Q: The target is antibiotic biosynthesis monooxygenase from Novosphingobium sp.

Target sequence: MAEKENWGLLGRMVAKPGKRDELIAALQESSRDVPGKLVYLIQLEQDDPDAFWINEVWADKASYDACLTMPQVGRGMEAIQSLVAGMEHRTETVPLGDFD

Starting minibinder: MKSFEFRLAPGVTITVNEEIFEEVARVYEKATGERVSSDGLSAEEFEKQFVGVMFVLHRRLPSKDWRELKEALREAQ

Predicted starting complex, target first:
């Protein structure tokens, strides 16, 4: 458990009305093949059609920090600029489990 | 005057104007070393720039600092 030093991040995003699917697709495209990202789970809100949660698990915090400067992450940030209506929650976590 | 609405929490929406943008820009510069400005931006560019900056901050700020930023933006309303 503790010896893996896996690092997690849980956030909530809100898309502009009718744009949730497009926003999610852009986020998934920008997250492909990122070193050290073990889990990228998107969970849709049942009660808010524009909201969703992104639950991420990383090999370690350093892998996460390194991804922040990747060009494809920067391109993904530009793609989402017209689609987002809100960013509401950010919590760093200690993920438990067997990640593959 | 450029402005748009941005959601910070369920039931909590702020109006983003140039004053709010400048507050976020100051936080962004401290976090990244990069300067951003709303000068000369169209309304569409202003919104896109703000969203991009907030996305970077959402990714880079520790959660405590993210909460403090959100509180400061609410108080600036």
């Amino acid at each position: 458990m503790a010896e893996k030093e896996n690092w997690g991040l849980l956030g909530r995003m809100v898309a502009k009305p009718g744009k949730r699917d497009e926003l999610i697709a852009a986020l998934q495209e920008s997250s492909r093949d990122v070193p050290g990202k073990l889990v990228y789970l998107i969970q849709l809100e049942q009660d808010d059609p524009d909201a969703f949660w992104i639950n991420e698990v990383w090999a370690d915090k350093a892998s996460y920090d390194a991804c922040l400067t990747m060009p494809q992450v920067g391109r993904g940030m530009e793609a989402i600029q017209s689609l987002v209506a809100g960013m509401e929650h950010r919590t760093e976590t200690v993920p438990l489990g067997d990640f593959d | 005057m450029k402005s748009f609405e941005f959601r910070l929490a369920p039931g909590v929406t702020i109006t983003v104007n140039e004053e709010i943008f400048e507050e976020v820009a100051r936080v962004y510069e401290k976090a990244t070393g990069e300067r951003v400005s709303s000068d000369g931006l169209s309304a569409e560019e202003f919104e896109k720039q703000f969203v991009g900056v907030m996305f970077v901050l959402h990714r880079r700020l520790p959660s405590k600092d993210w909460r403090e930023l959100k509180e400061a933006l609410r108080e600036a309303q």

A: All structures and binding effects described here are computed predictions, not measurements.

Q: What does F6V/L8F do to the starting binder?

A: The modelled interface deteriorates. In the binder's first strand, F6 lies against target A85, G86 and M87, while L8 only grazes M87 and E88. Valine may be too small to replace the ring, but the mutant cannot be placed reliably, so its contacts are unknown. The starting design remains the template, the best so far.

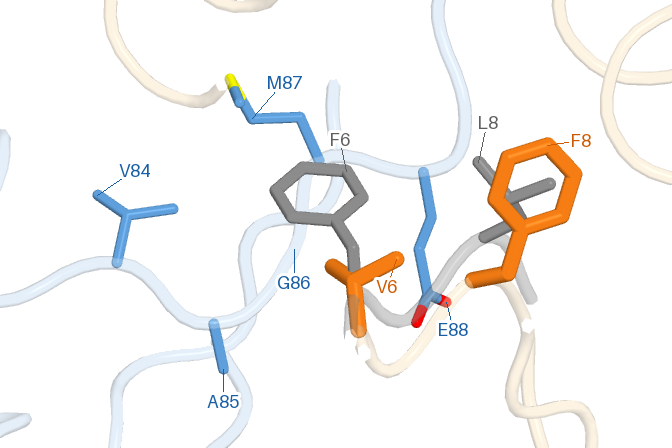
F6V/L8F near target A85, G86 and M87, with old side chains gray, new ones orange and target residues blue. In every panel, a dashed line is a polar contact in that particular model; only those that persist from model to model count as bonds in the text.

Q: How does M54F/S63D fare?

A: It is computed to be favorable and becomes the template. In the binder's second helix, F54 covers target M87 as methionine did. In the third, S63 hydrogen-bonded to target R90, whereas D63 forms a salt bridge with it and rests against T91 and E92. That charge pairing plausibly outweighs repulsion from E92, though F54 may also contribute.

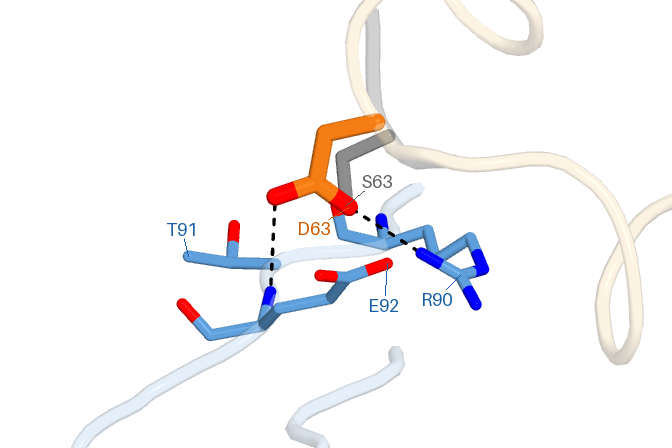
S63D beside target R90, T91 and E92.

Q: What about R7K/F55Y?

A: The modelled interface improves, and both changes are kept. K7 preserves the binder strand's backbone hydrogen bonds to target A85 and M87. It gives up arginine's salt bridge to target E88 but no longer crowds the positive R12. In the second helix, Y55 retains phenylalanine's contacts with target M77, I80 and M87, trading M13 for L27. Less repulsion or a better-seated ring could explain the gain.

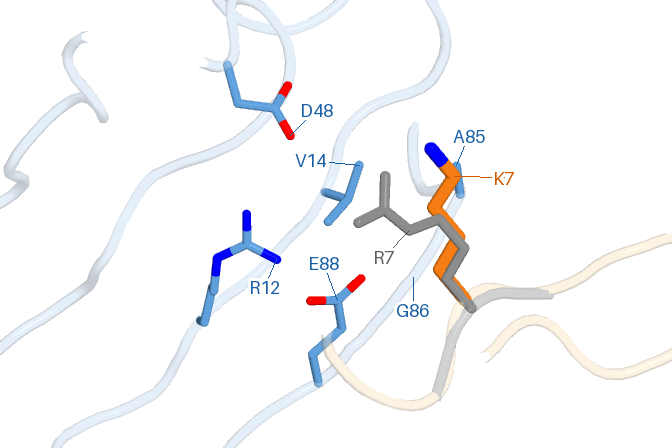
R7K among target R12, V14, D48 and E88.

Q: And G52A/H58Y, in the binder's second helix?

A: This pair is computed to be favorable and joins the template. A52 presses on target M77, which glycine hardly reached, and alanine generally suits helices better. Y58 loses histidine's hydrogen bond to the target H89 backbone but extends to L9 and G11, still touching M87 and R90. Both changes add packing, the likely benefit.

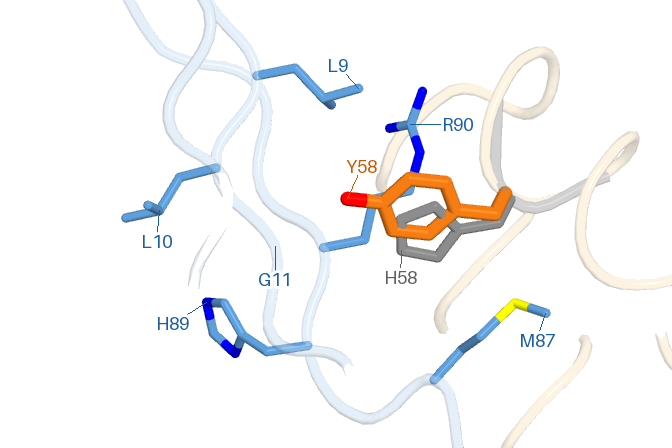
H58Y with target L9, G11, M87, H89 and R90.

Q: What happens with D63S/W66F?

A: The modelled interface deteriorates sharply, so the template stands. Binder S63 offers target R90 a hydrogen bond in place of the salt bridge and no longer packs against T91 and E92. One turn along the helix, F66 still meets R90, with a smaller ring than tryptophan's. The missing charge is a likely cost, but its share is uncertain.

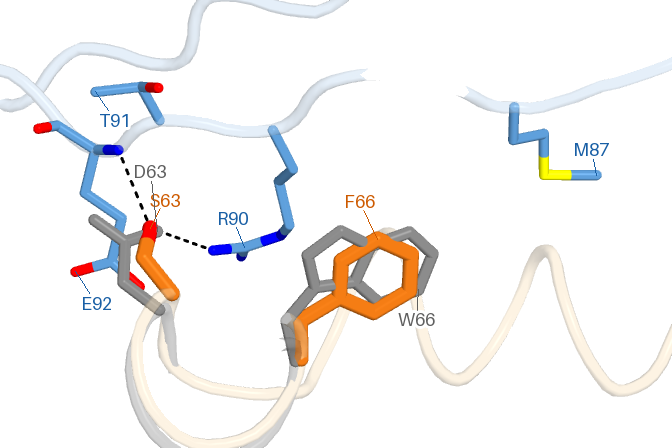
D63S/W66F near target M87, R90, T91 and E92.

Q: What is the effect of L8I/K48R?

A: The modelled interface is essentially unchanged, and neither change is adopted. Binder I8, like leucine, only brushes target M87 and E88. R48, in the second helix, keeps lysine's charge and its contact with target Q81, though not S82. Both positions seem to tolerate these similar side chains.

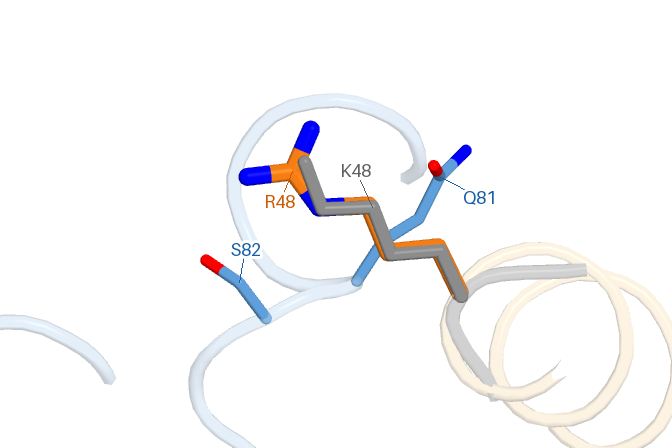
K48R next to target Q81 and S82.

Q: How about K7Y/L61D?

A: It is computed to be strongly unfavorable and is dropped. Binder Y7 keeps the strand pairing but shifts its packing from target E88 to A85. In the loop, D61 replaces leucine's backbone hydrogen bond to target R90 with a salt bridge, while binder D63 loses its own bridge to R90. The two aspartates may compete for one arginine, and D61 also adds negative charge near target E92.

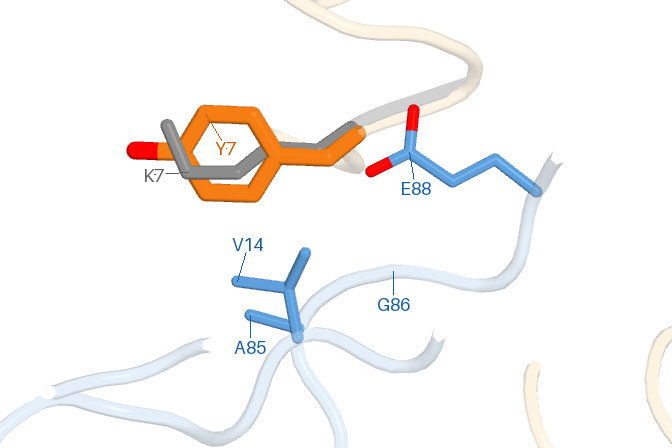
K7Y alongside target V14, A85 and E88.

Q: What comes of R59Y/R60T?

A: A large deterioration of the modelled interface, leaving the template in place. At the end of the binder's second helix, R59 forms a salt bridge with target E56 and a side-chain hydrogen bond with Y64. Tyrosine loses both, though it hydrogen-bonds to E56 and touches L9 and Y64. The rigid ring may fit poorly. Position 60 has little target contact either way, but threonine could weaken the helix.

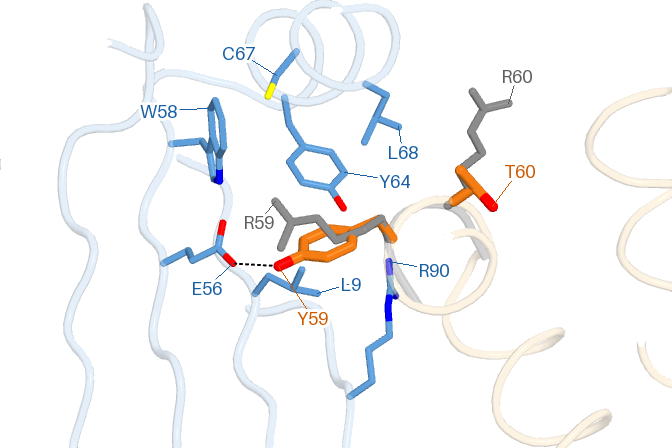
R59Y/R60T near target L9, E56, Y64 and L68.

Q: And F54W/D63N?

A: This mutant is computed to be highly unfavorable and is set aside. Binder W54 sits on target M87 as phenylalanine does, adding bulk without new partners. N63 resembles aspartate in shape and hydrogen-bonds to target R90 and T91, but cannot make the salt bridge. Binder K70 also loses its bond to the target E88 backbone. Either change could be responsible.

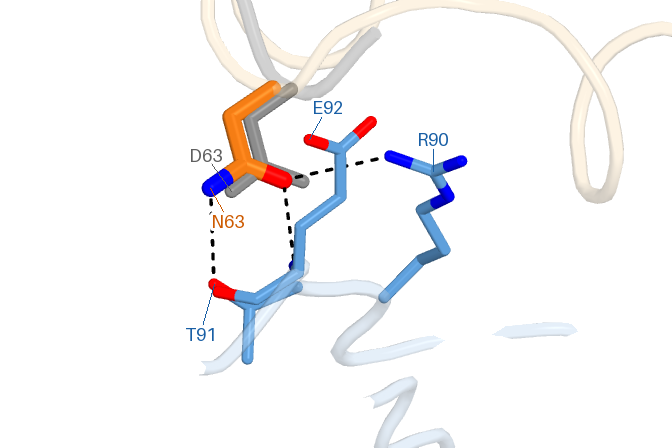
D63N facing target R90, T91 and E92.

Q: What does R59Y/D63E give?

A: The modelled interface deteriorates, and the template is retained. Binder Y59 touches target L9, Y64 and L68, again without a salt bridge to E56. E63 keeps the negative charge but fails to pair with target R90, while staying near the like-charged E92. This suggests that length matters at 63 as well as charge.

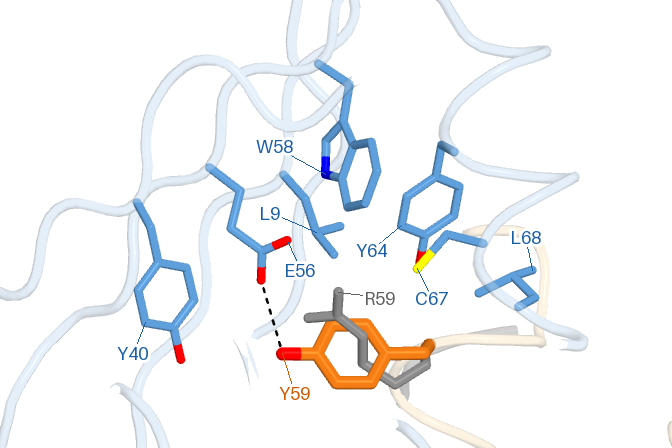
R59Y among target L9, E56, Y64 and L68.

Q: How does F6S/P62E turn out?

A: It is computed to be very unfavorable and is not kept. Binder S6 hydrogen-bonds to the target A85 backbone but loses the ring's packing across A85, G86 and M87. Neighboring binder K7 loses its backbone bond to M87, suggesting that the ring helps seat the strand. E62 hardly meets the target, although replacing proline could loosen the binder's loop.

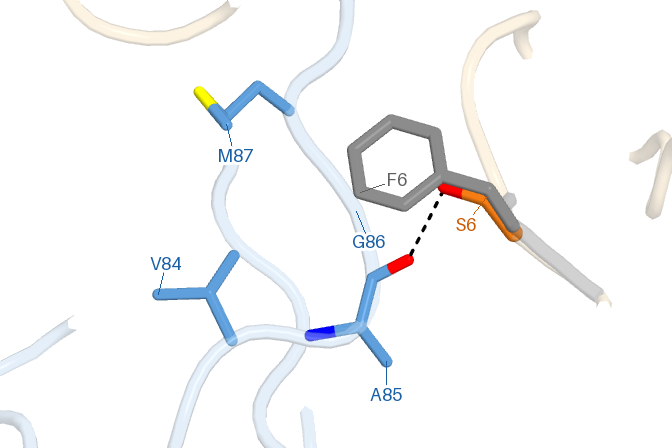
F6S beside target A85, G86 and M87.

Q: What about A9Y/R59M?

A: The computed effect is about neutral, so the template stays. Binder Y9, like alanine, only skims target E88. M59 gives up the salt bridge to target E56 but keeps the backbone hydrogen bond to Y64 and packs against L68 and V73. The bridge therefore looks dispensable, perhaps when a flexible side chain finds hydrophobic contacts instead.

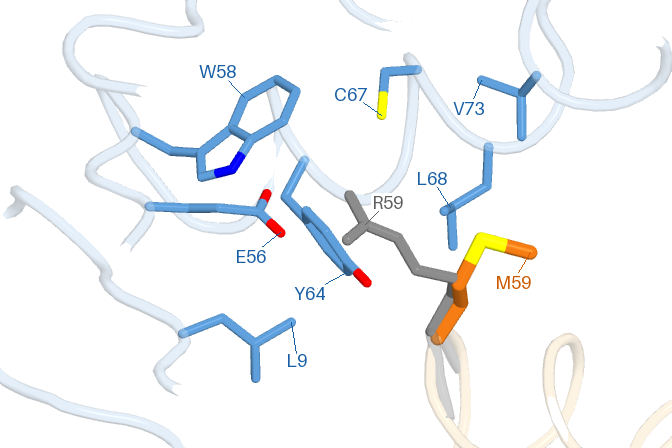
R59M near target E56, Y64, L68 and V73.

Q: And L8Y/D63G?

A: The modelled interface deteriorates markedly, and both changes are discarded. Binder Y8 remains on the fringe of target M87 and E88. G63 retains only a backbone hydrogen bond to target E92, losing the R90 salt bridge and the packing. Those losses, and glycine's tendency to destabilize helices, point toward position 63.

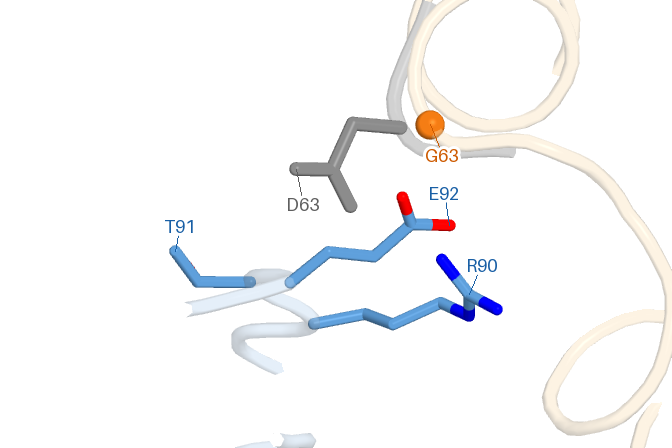
D63G by target R90, T91 and E92.

Q: What does A9R/R59W do?

A: It is computed to be strongly unfavorable, and the template holds. Binder A9 had little contact with target E88, whereas R59 engaged E56 and Y64. Tryptophan may be too bulky there, but with no dependable model of this complex, the contacts cannot explain the result.

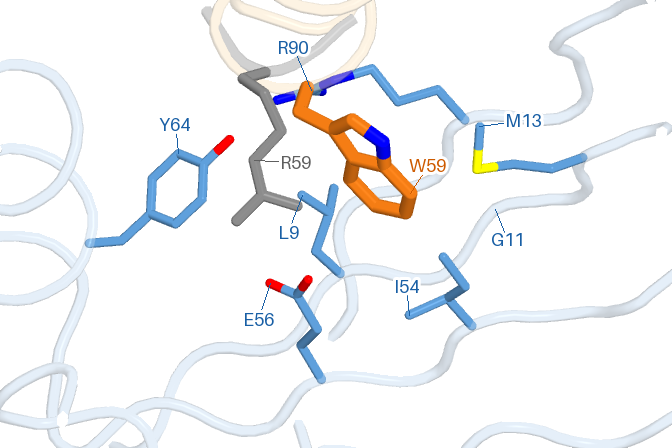
R59W with target L9, E56, Y64 and R90.

Q: How does E47Q/L61R fare?

A: The modelled interface deteriorates greatly, so neither is carried forward. In the binder's second helix, neutral Q47 loses glutamate's salt bridge to target K16. In the loop, R61 loses leucine's backbone hydrogen bond to target R90 and approaches the target's own K61, another positive charge. Both changes appear electrostatically costly.

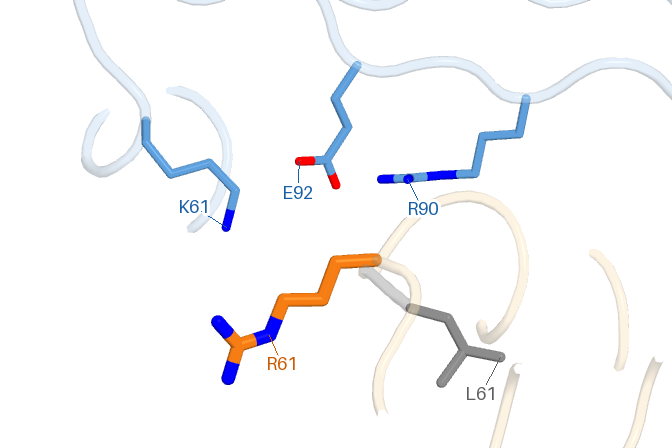
L61R near target K61, R90 and E92.

Q: What happens with V51S/D63N?

A: This pair is computed to be highly unfavorable and does not replace the template. Binder V51, in the second helix, packs against target Q81 and V84, whereas the small, polar serine reaches only Q81. N63 again substitutes hydrogen bonds for the salt bridge to target R90. Lost hydrophobic contact and lost charge may both count.

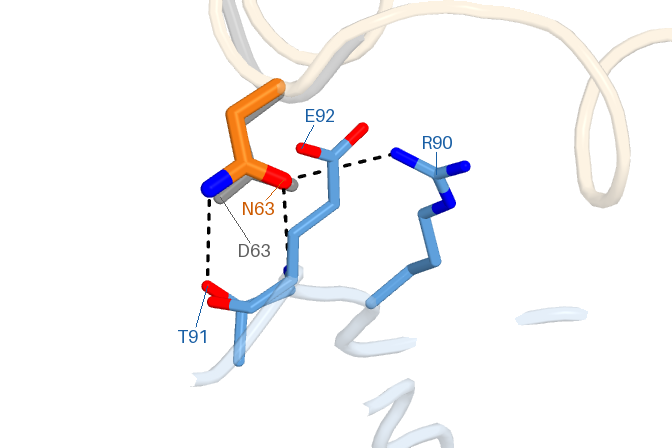
D63N next to target R90, T91 and E92.

Q: Which design is best overall?

A: The one carrying R7K/G52A/M54F/F55Y/H58Y/S63D. Its modelled interface is much improved over the start and is predicted with confidence.

Final sequence: MKSFEFKLAPGVTITVNEEIFEEVARVYEKATGERVSSDGLSAEEFEKQFVAVFYVLYRRLPDKDWRELKEALREAQ

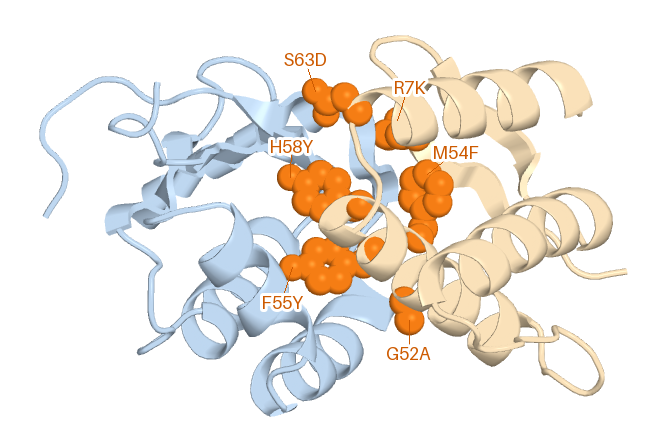
The final complex, with the target pale blue, the binder pale orange and side chains that differ from the start as orange spheres.

Q: What does this target want from a binder?

A: The predictions favor a strand paired with the backbone of target A85 and M87, with phenylalanine at binder position 6 and lysine at 7. Alongside it, they favor a helix with a hydrophobic and aromatic face: binder V51 on target V84, A52 on M77, F54 and Y55 around M87, and Y58 reaching L9 and G11.

Around that core, they favor complementary charges. Binder E47 pairs with target K16, and D63 with target R90, on which binder W66 also rests. Every mutant replacing D63 is computed to be unfavorable, even with glutamate. Position 59 appears to accept a long, flexible side chain, either arginine or methionine.

The predictions argue against small residues at binder positions 6 and 51, aromatic rings at 59, and either charge at 61. Since the changes all come in pairs, each single-position preference remains an inference.